The target is a glutathione peroxidase from Apioideae, a member of an enzyme family that reduces peroxides. The site is made mostly of surface loops, which offer exposed backbone for hydrogen bonding alongside aromatic and other hydrophobic side chains.

Target sequence: MGASPSVPEKTVYEFTVKDIKNQDVDLSIYKGKVLLIVNVASKCGFTNSNYKELTELYNRYRKGKEFEILAFPCNQFLYQEPGSGEDAHQFACQRFKAEYPVFQKVRVNGPTASPLYKFLKSNSKSTFWGNSIKWNFTKFLINKEGHVIQRYAPTTTPLAIEADILRALGEHCDEG

The starting design, a 63-residue minibinder: DSPEQRTQKYIETLAIKLADYLEKKGGDTEKEMQKVFKKYKLNDSQKELFRRKIESWLESVNQ

A model of the two together, with the target as the first chain:
Amino acid sequence: MGASPSVPEKTVYEFTVKDIKNQDVDLSIYKGKVLLIVNVASKCGFTNSNYKELTELYNRYRKGKEFEILAFPCNQFLYQEPGSGEDAHQFACQRFKAEYPVFQKVRVNGPTASPLYKFLKSNSKSTFWGNSIKWNFTKFLINKEGHVIQRYAPTTTPLAIEADILRALGEHCDEG
Amino acid sequence: DSPEQRTQKYIETLAIKLADYLEKKGGDTEKEMQKVFKKYKLNDSQKELFRRKIESWLESVNQ
Repeated sequence: MGASPSVPEKTVYEFTVKDIKNQDVDLSIYKGKVLLIVNVASKCGFTNSNYKELTELYNRYRKGKEFEILAFPCNQFLYQEPGSGEDAHQFACQRFKAEYPVFQKVRVNGPTASPLYKFLKSNSKSTFWGNSIKWNFTKFLINKEGHVIQRYAPTTTPLAIEADILRALGEHCDEG
Repeated sequence: DSPEQRTQKYIETLAIKLADYLEKKGGDTEKEMQKVFKKYKLNDSQKELFRRKIESWLESVNQ
């Protein structure tokens, strides 16, 4: 059998993104981790609360090395991320102690949207928000197998996602 | 948060809700914005900010 046995849906591991040094990062390096993928901006009304809570979530779950936050700066919403991706990274690190990856700027909507974001939007389950990204700090939760579990609106705080993260991690001692 | 950031967050929240409504239900964007302006009694600067945010979202999906 010469054909690939993989007939099922695509995963995030099929995508490559650019880090702040414009180096390719194959997302398959995150296999086995629960991922929270977030489009970010430094001048948004949601910026302070979201970055603070993203850092808190990361610090709570980084020890197990099975959780990662992937932040993607995006300037499509009222130009609220005008600088370079490196500027966005420095802002997150300096102001909010972000130690999770911040990648190069991407577009999330429209014909020229990042292939990753086209995948995320088309593979998220039905939500009240429709398909397009509505604003900065939209979140996507990815299970350990690379499948999109859920999308969260900008108004959903990062800490409100914690229960879903724990469930995806499978670290609950539910068997009692 | 500064007063400007609180206003921005408030208007962005309203704009996100309208964008979701428009994408799911359709309708005339200007007509729906006017309903929001009236319902929430936005002042002129808030109306301008709201409109800019809706137009920015629409631009993002079309370009």

The binder meets the target mainly through its first and third helices. Helix 1 runs from target G45 and F46, past W135, to the loop around K134, while helix 3 lies against target L78, W135 and N109. Each mutant is compared with the baseline, meaning the best design so far. All structures and outcomes here reflect a computed picture of the interface, with nothing measured at the bench.

## Asparagine at 23

Gain, loss or no change from E to N at position 23? A large predicted loss. On binder helix 1, E23 forms a salt bridge with target K134 and hydrogen-bonds to S132. Asparagine is shorter and neutral, and the mutant can no longer be placed reliably on the target. Losing the charge may remove an important anchor.

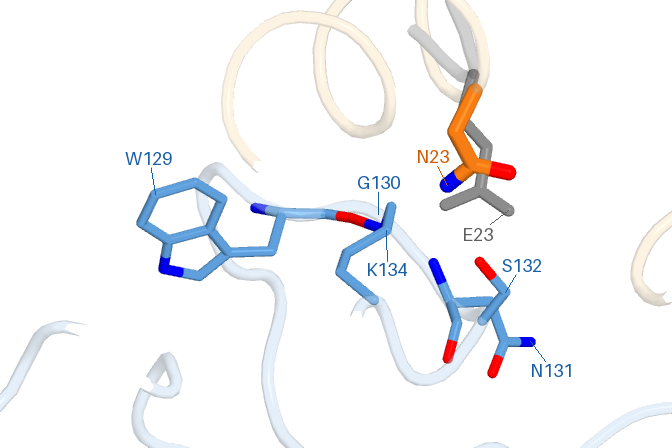
E to N at position 23, overlaid on the baseline pose, with the old side chain gray, the new one orange and target residues including S132 and K134 blue. Only one of the repeated predictions is pictured each time, with dashes for its possible hydrogen bonds; the discussion ignores those that don't recur across predictions.

## Leucine at 57

Would W to L at position 57 disrupt binding? Yes, severely, the prediction says. W57, on binder helix 3, rests against target K134 and hydrogen-bonds to S132. Leucine has neither the broad ring nor its NH donor, which may be why no dependable complex emerges.

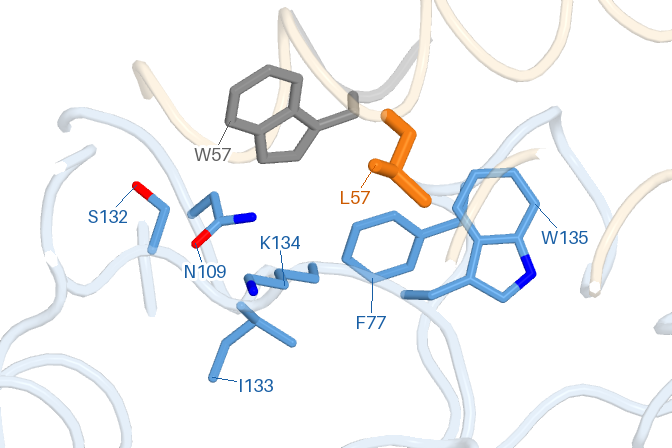
W to L at position 57, near target S132, K134 and W135.

## Arginine at 56

Suppose we change S to R at position 56: is that an upgrade? No, a predicted downgrade. This helix 3 serine hydrogen-bonds to the backbone of target Q76 and L78 and touches W135. Arginine stays against L78 and reaches Y79 with a hydrogen bond, but gives up those backbone bonds, apparently a poor trade. Binder Q63 also loses its bond to target R107.

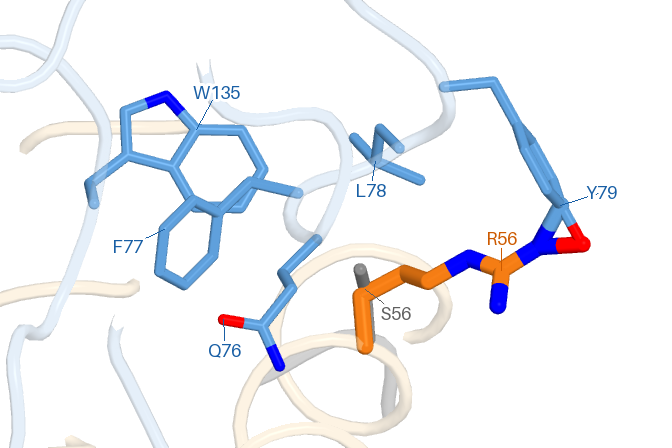
S to R at position 56, with target Q76, L78, Y79 and W135.

## Valine at 16

Does I to V at position 16 raise affinity, lower it or leave it alone? Predicted affinity stays about level. From helix 1, isoleucine sits against target F46, W135 and P154. Valine, one carbon smaller, lets go of F46 but keeps the others, which seems sufficient. The baseline retains I16.

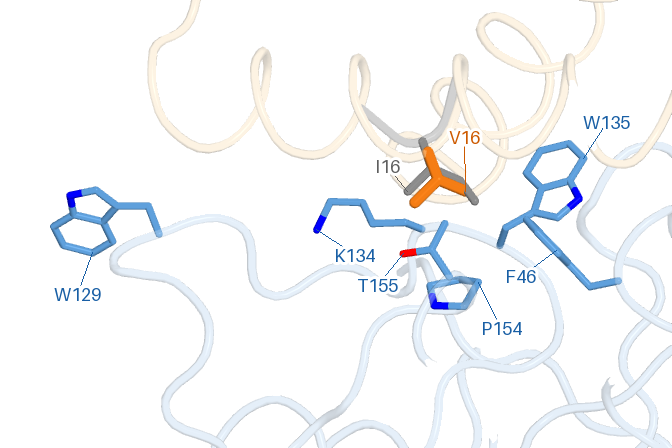
I to V at position 16, among target F46, W135 and P154.

## Histidine at 8

Gain, loss or no change from Q to H at position 8? Essentially no predicted change. Binder Q8, early in helix 1, hydrogen-bonds to the backbone of target K43 and lies against G45. Histidine only grazes G45 and Q80, suggesting that the glutamine's contacts are dispensable.

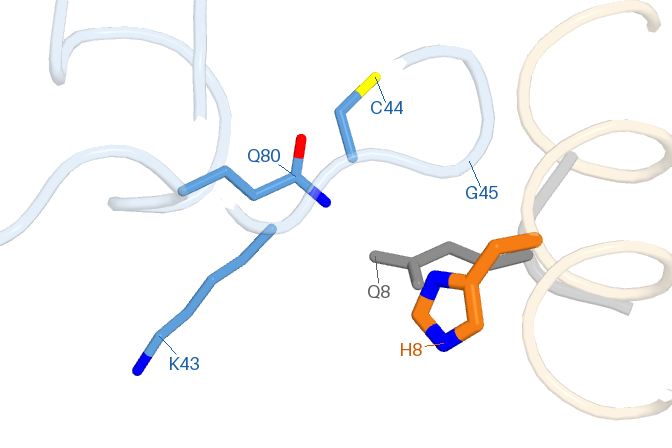
Q to H at position 8, beside target K43, G45 and Q80.

## Tyrosine at 56

Would S to Y at position 56 disrupt binding? Yes, modelled binding weakens. The ring lies against target L78 and Y79, but serine's bonds to the target backbone disappear, as they do with arginine. Both results suggest that this spot suits a small side chain with a hydroxyl close to the helix.

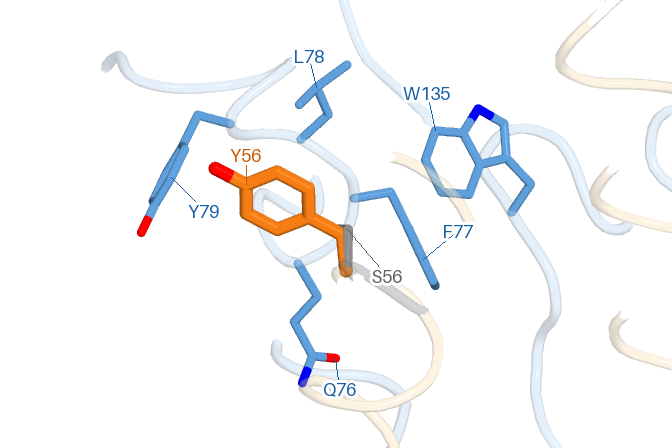
S to Y at position 56, with target Q76, L78 and Y79.

## Glutamine at 9

Suppose we change K to Q at position 9: does binding improve? No, the prediction is more of a wash. Either side chain leans from helix 1 onto target G45 and F46, so the contact probably depends on the carbon stem more than the charge.

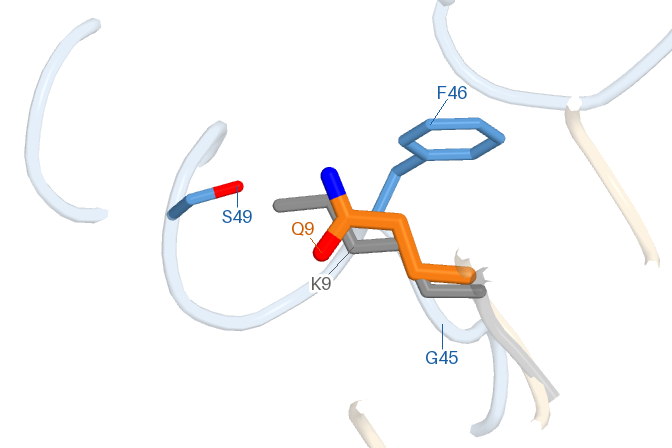
K to Q at position 9, near target G45, F46 and S49.

## Lysine at 52

Is R to K at position 52 affinity-enhancing, reducing or neutral? Neutral, as computed. Lysine preserves the positive charge and this helix 3 position's contact with target L78. Elsewhere, binder D20 and K24 stop packing against target W129 and F128, at no evident cost.

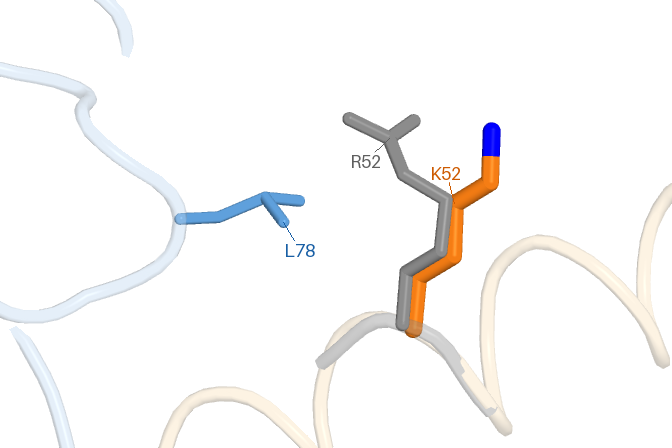
R to K at position 52, beside target L78.

## Leucine at 50

Gain, loss or no change from F to L at position 50? A predicted gain, and this mutant becomes the baseline. Neither residue, on helix 3, keeps in regular touch with the target, although binder K24 now meets target T127. The smaller side chain might let the helices settle differently, but the contacts do not establish a cause.

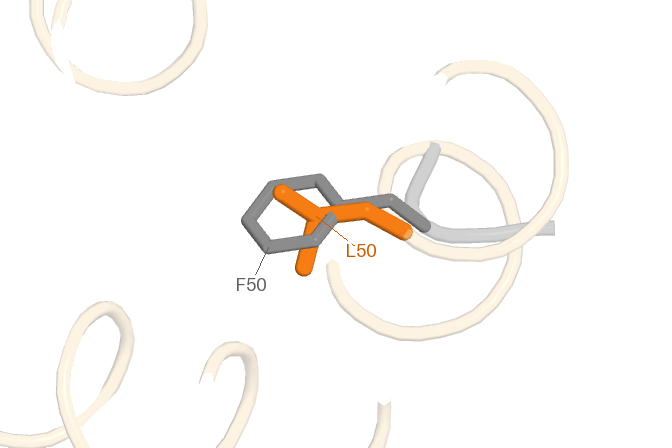
F to L at position 50, with no target residue close enough to show.

## Aspartate at 23

Would E to D at position 23 disrupt binding? No, it is predicted to enhance it. Aspartate keeps the salt bridge with target K134 and the bond to the S132 backbone. It adds hydrogen bonds to T127 and the backbone of W129 and N131, while its own backbone pairs with that of F128. Binder W57 and L58 also gain contact with target W129.

The shorter acid seems to let this target loop gather around it without sacrificing the charge. D23 joins L50 in the baseline.

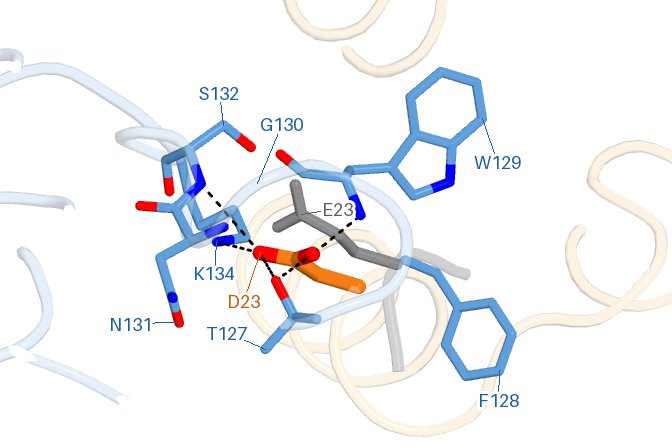
E to D at position 23, with target T127 through S132 and K134.

## Glycine at 19

Suppose we change A to G at position 19: is that an upgrade? No, modelled binding is much the same. Alanine's methyl group on helix 1 touches target K134, which glycine hardly reaches. A new salt bridge from binder D20 to that lysine may compensate.

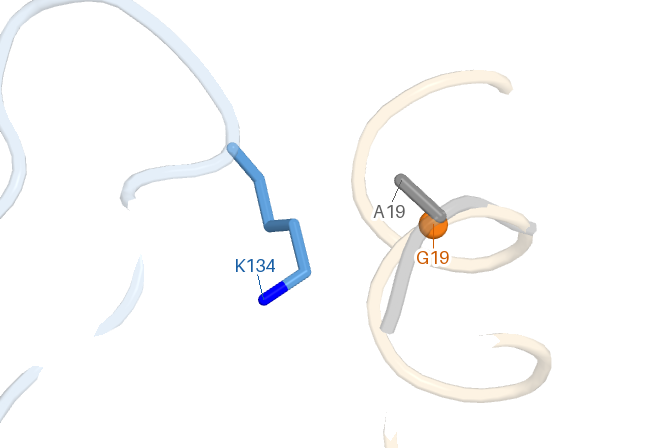
A to G at position 19, beside target K134.

## Tyrosine at 63

Does Q to Y at position 63 enhance affinity, reduce it or neither? Neither, by prediction. The binder's last residue hydrogen-bonds to target R107 through its backbone, which works with either side chain.

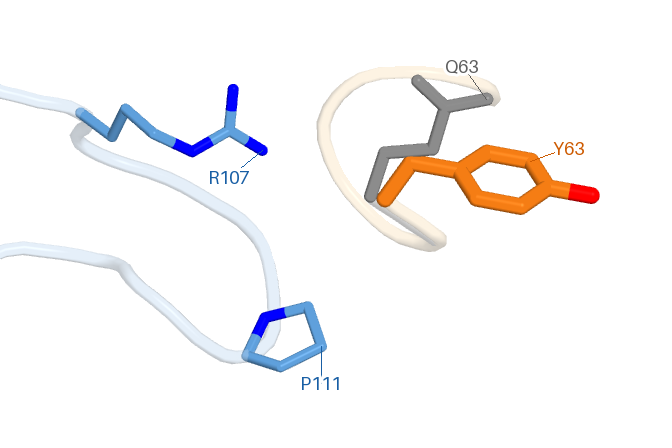
Q to Y at position 63, near target R107 and P111.

## Arginine at 59

Gain, loss or no change from E to R at position 59? No real change is predicted. This helix 3 glutamate only brushes target Y79, and arginine finds no lasting partner. The position is probably too peripheral for the charge reversal to matter.

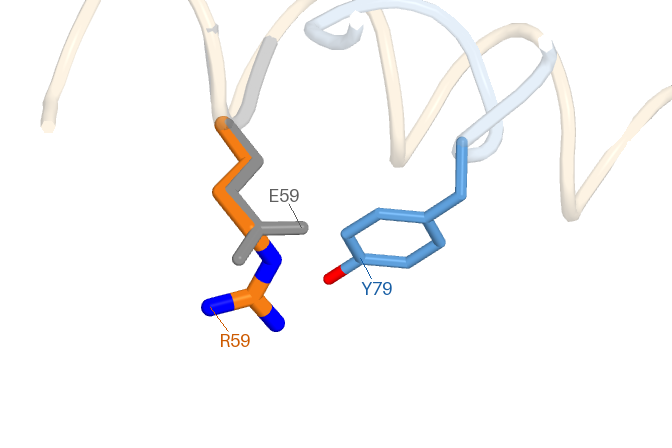
E to R at position 59, near target Y79.

## Histidine at 60

Would S to H at position 60 disrupt binding? Yes, weaker binding is expected. Near the end of helix 3, serine nestles against target Q76 and N109, hydrogen-bonding to the latter. Histidine bonds instead to target R107 and the Q76 backbone, while binder Q63 loses its own bond to R107. The new bonds apparently fail to repay what the bulkier ring displaces.

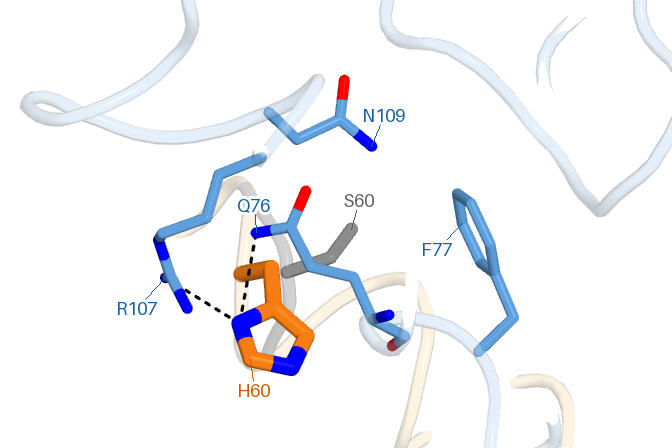
S to H at position 60, among target Q76, R107 and N109.

## Arginine at 12

Suppose we change E to R at position 12: does binding improve? No, it is a steep predicted downgrade. From helix 1, E12 hydrogen-bonds to target Q80, W135 and the backbone of G45. With arginine, no trustworthy binding pose is found. A long, positive hydrogen-bond donor likely cannot fill a site that suits an acceptor.

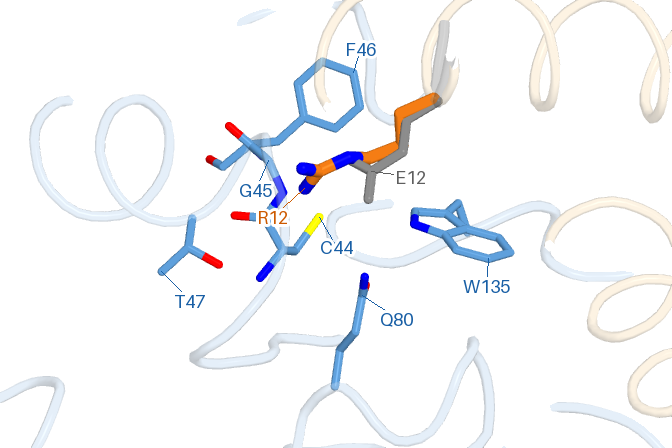
E to R at position 12, overlaid on the baseline pose, with target G45, Q80 and W135.

## Isoleucine at 58

Is L to I at position 58 affinity-enhancing, reducing or neutral? Neutral in the prediction. Both side chains reach from helix 3 to target W129, whose ring seems indifferent to where they branch.

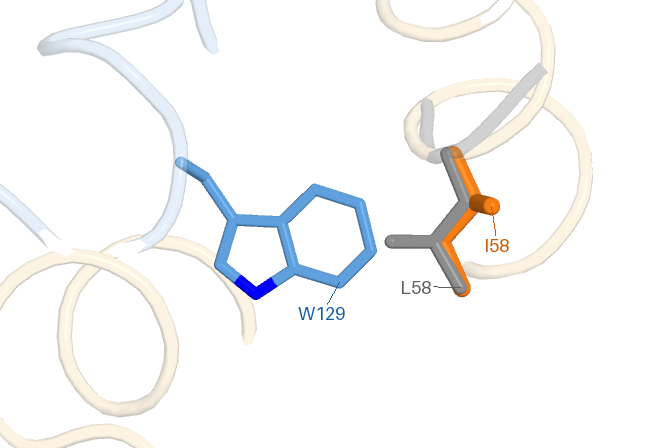
L to I at position 58, beside target W129.

## Methionine at 23

Gain, loss or no change from D to M at position 23? A large computed loss. Methionine touches target G130 and K134, but aspartate's salt bridge and loop hydrogen bonds are gone. The effect extends along helix 1, where binder E12 loses its bond to target W135 and binder T13 leaves target T155. Hydrophobic contact looks like a poor substitute for the polar network.

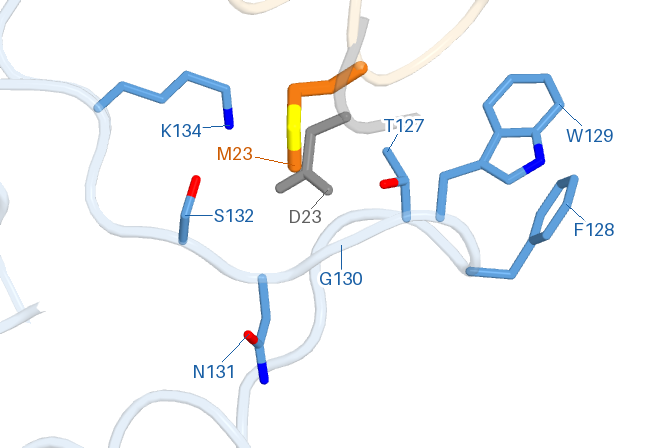
D to M at position 23, with target T127 through S132 and K134.

## Tyrosine at 23

Would D to Y at position 23 disrupt binding? Yes, predicted binding falls sharply. Tyrosine lies against target G130, S132 and K134 without replacing aspartate's polar bonds. Binder W57 and L58 lose target W129, and binder E12 again loses its bond to target W135. With asparagine, methionine and tyrosine all faring badly, negative charge appears central here.

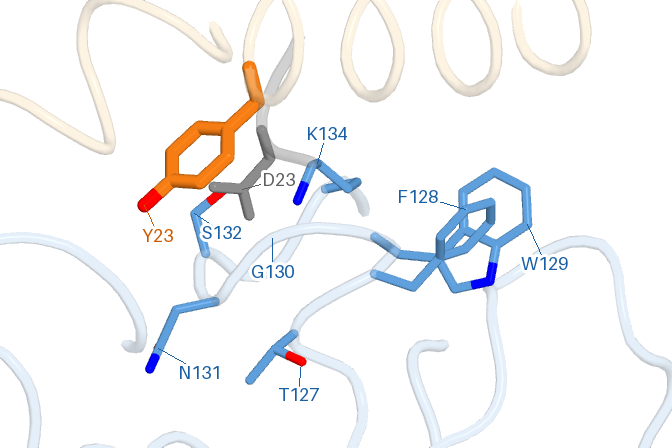
D to Y at position 23, near target W129, G130, S132 and K134.

## Serine at 53

Suppose we change K to S at position 53: is that an upgrade? Yes, a predicted upgrade, and the mutation is kept. This helix 3 lysine touches target L78 and W135, whereas serine touches only W135. Binder Q8 regains its contacts with target K43 and G45, while binder E12 and S56 stop packing against target F46 and W135, respectively. Removing a long, charged side chain may let the binder seat better, though these mixed changes leave the reason open.

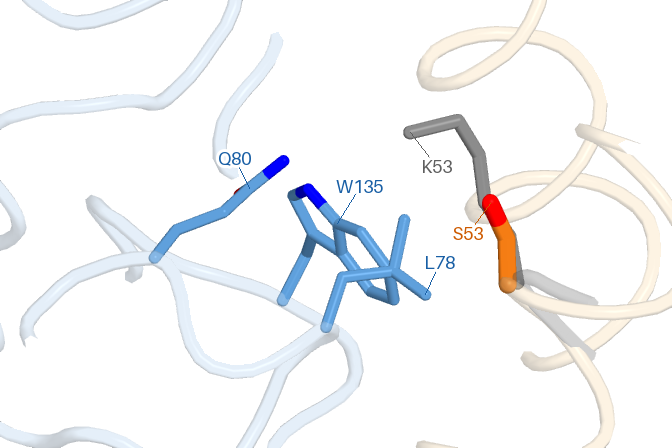
K to S at position 53, with target L78, Q80 and W135.

## What this target wants

The best design combines F to L at position 50, E to D at position 23 and K to S at position 53. It is predicted to bind far better than the start, with a confidently modelled interface.

Final sequence: DSPEQRTQKYIETLAIKLADYLDKKGGDTEKEMQKVFKKYKLNDSQKELLRRSIESWLESVNQ

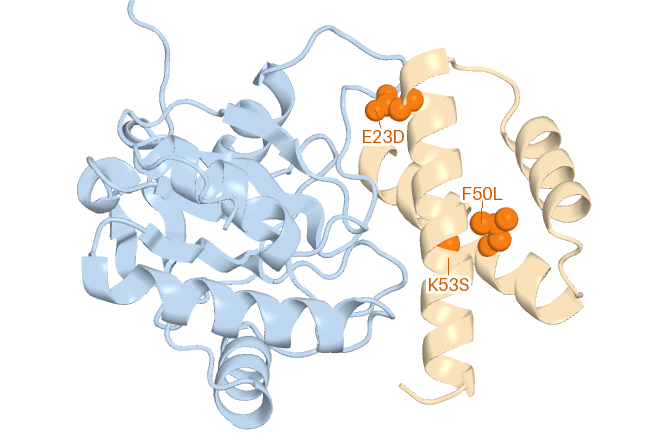
The final complex, with the target pale blue, the binder pale orange and side chains that differ from the start as orange spheres.

The predictions favor acidic anchors on binder helix 1. Glutamate at 12 links target G45, Q80 and W135. Aspartate at 23 pairs with target K134 and engages the loop from T127 to S132 more fully than glutamate does. Between the anchors, isoleucine or valine at 16 covers target W135 and P154.

On helix 3, they favor tryptophan at 57, against target W129, S132 and K134, and small, polar serines at 53, 56 and 60, facing target W135, L78 and N109. Leucine is preferred to phenylalanine at 50, probably for an indirect reason. Binder positions 8, 9, 19, 52, 58, 59 and 63 each tolerate the one alternative tried.

The predictions argue against reversing the charge at 12, removing it at 23, trading the ring at 57 for leucine, or adding bulk at 56 and 60, even when the larger side chain makes new contacts.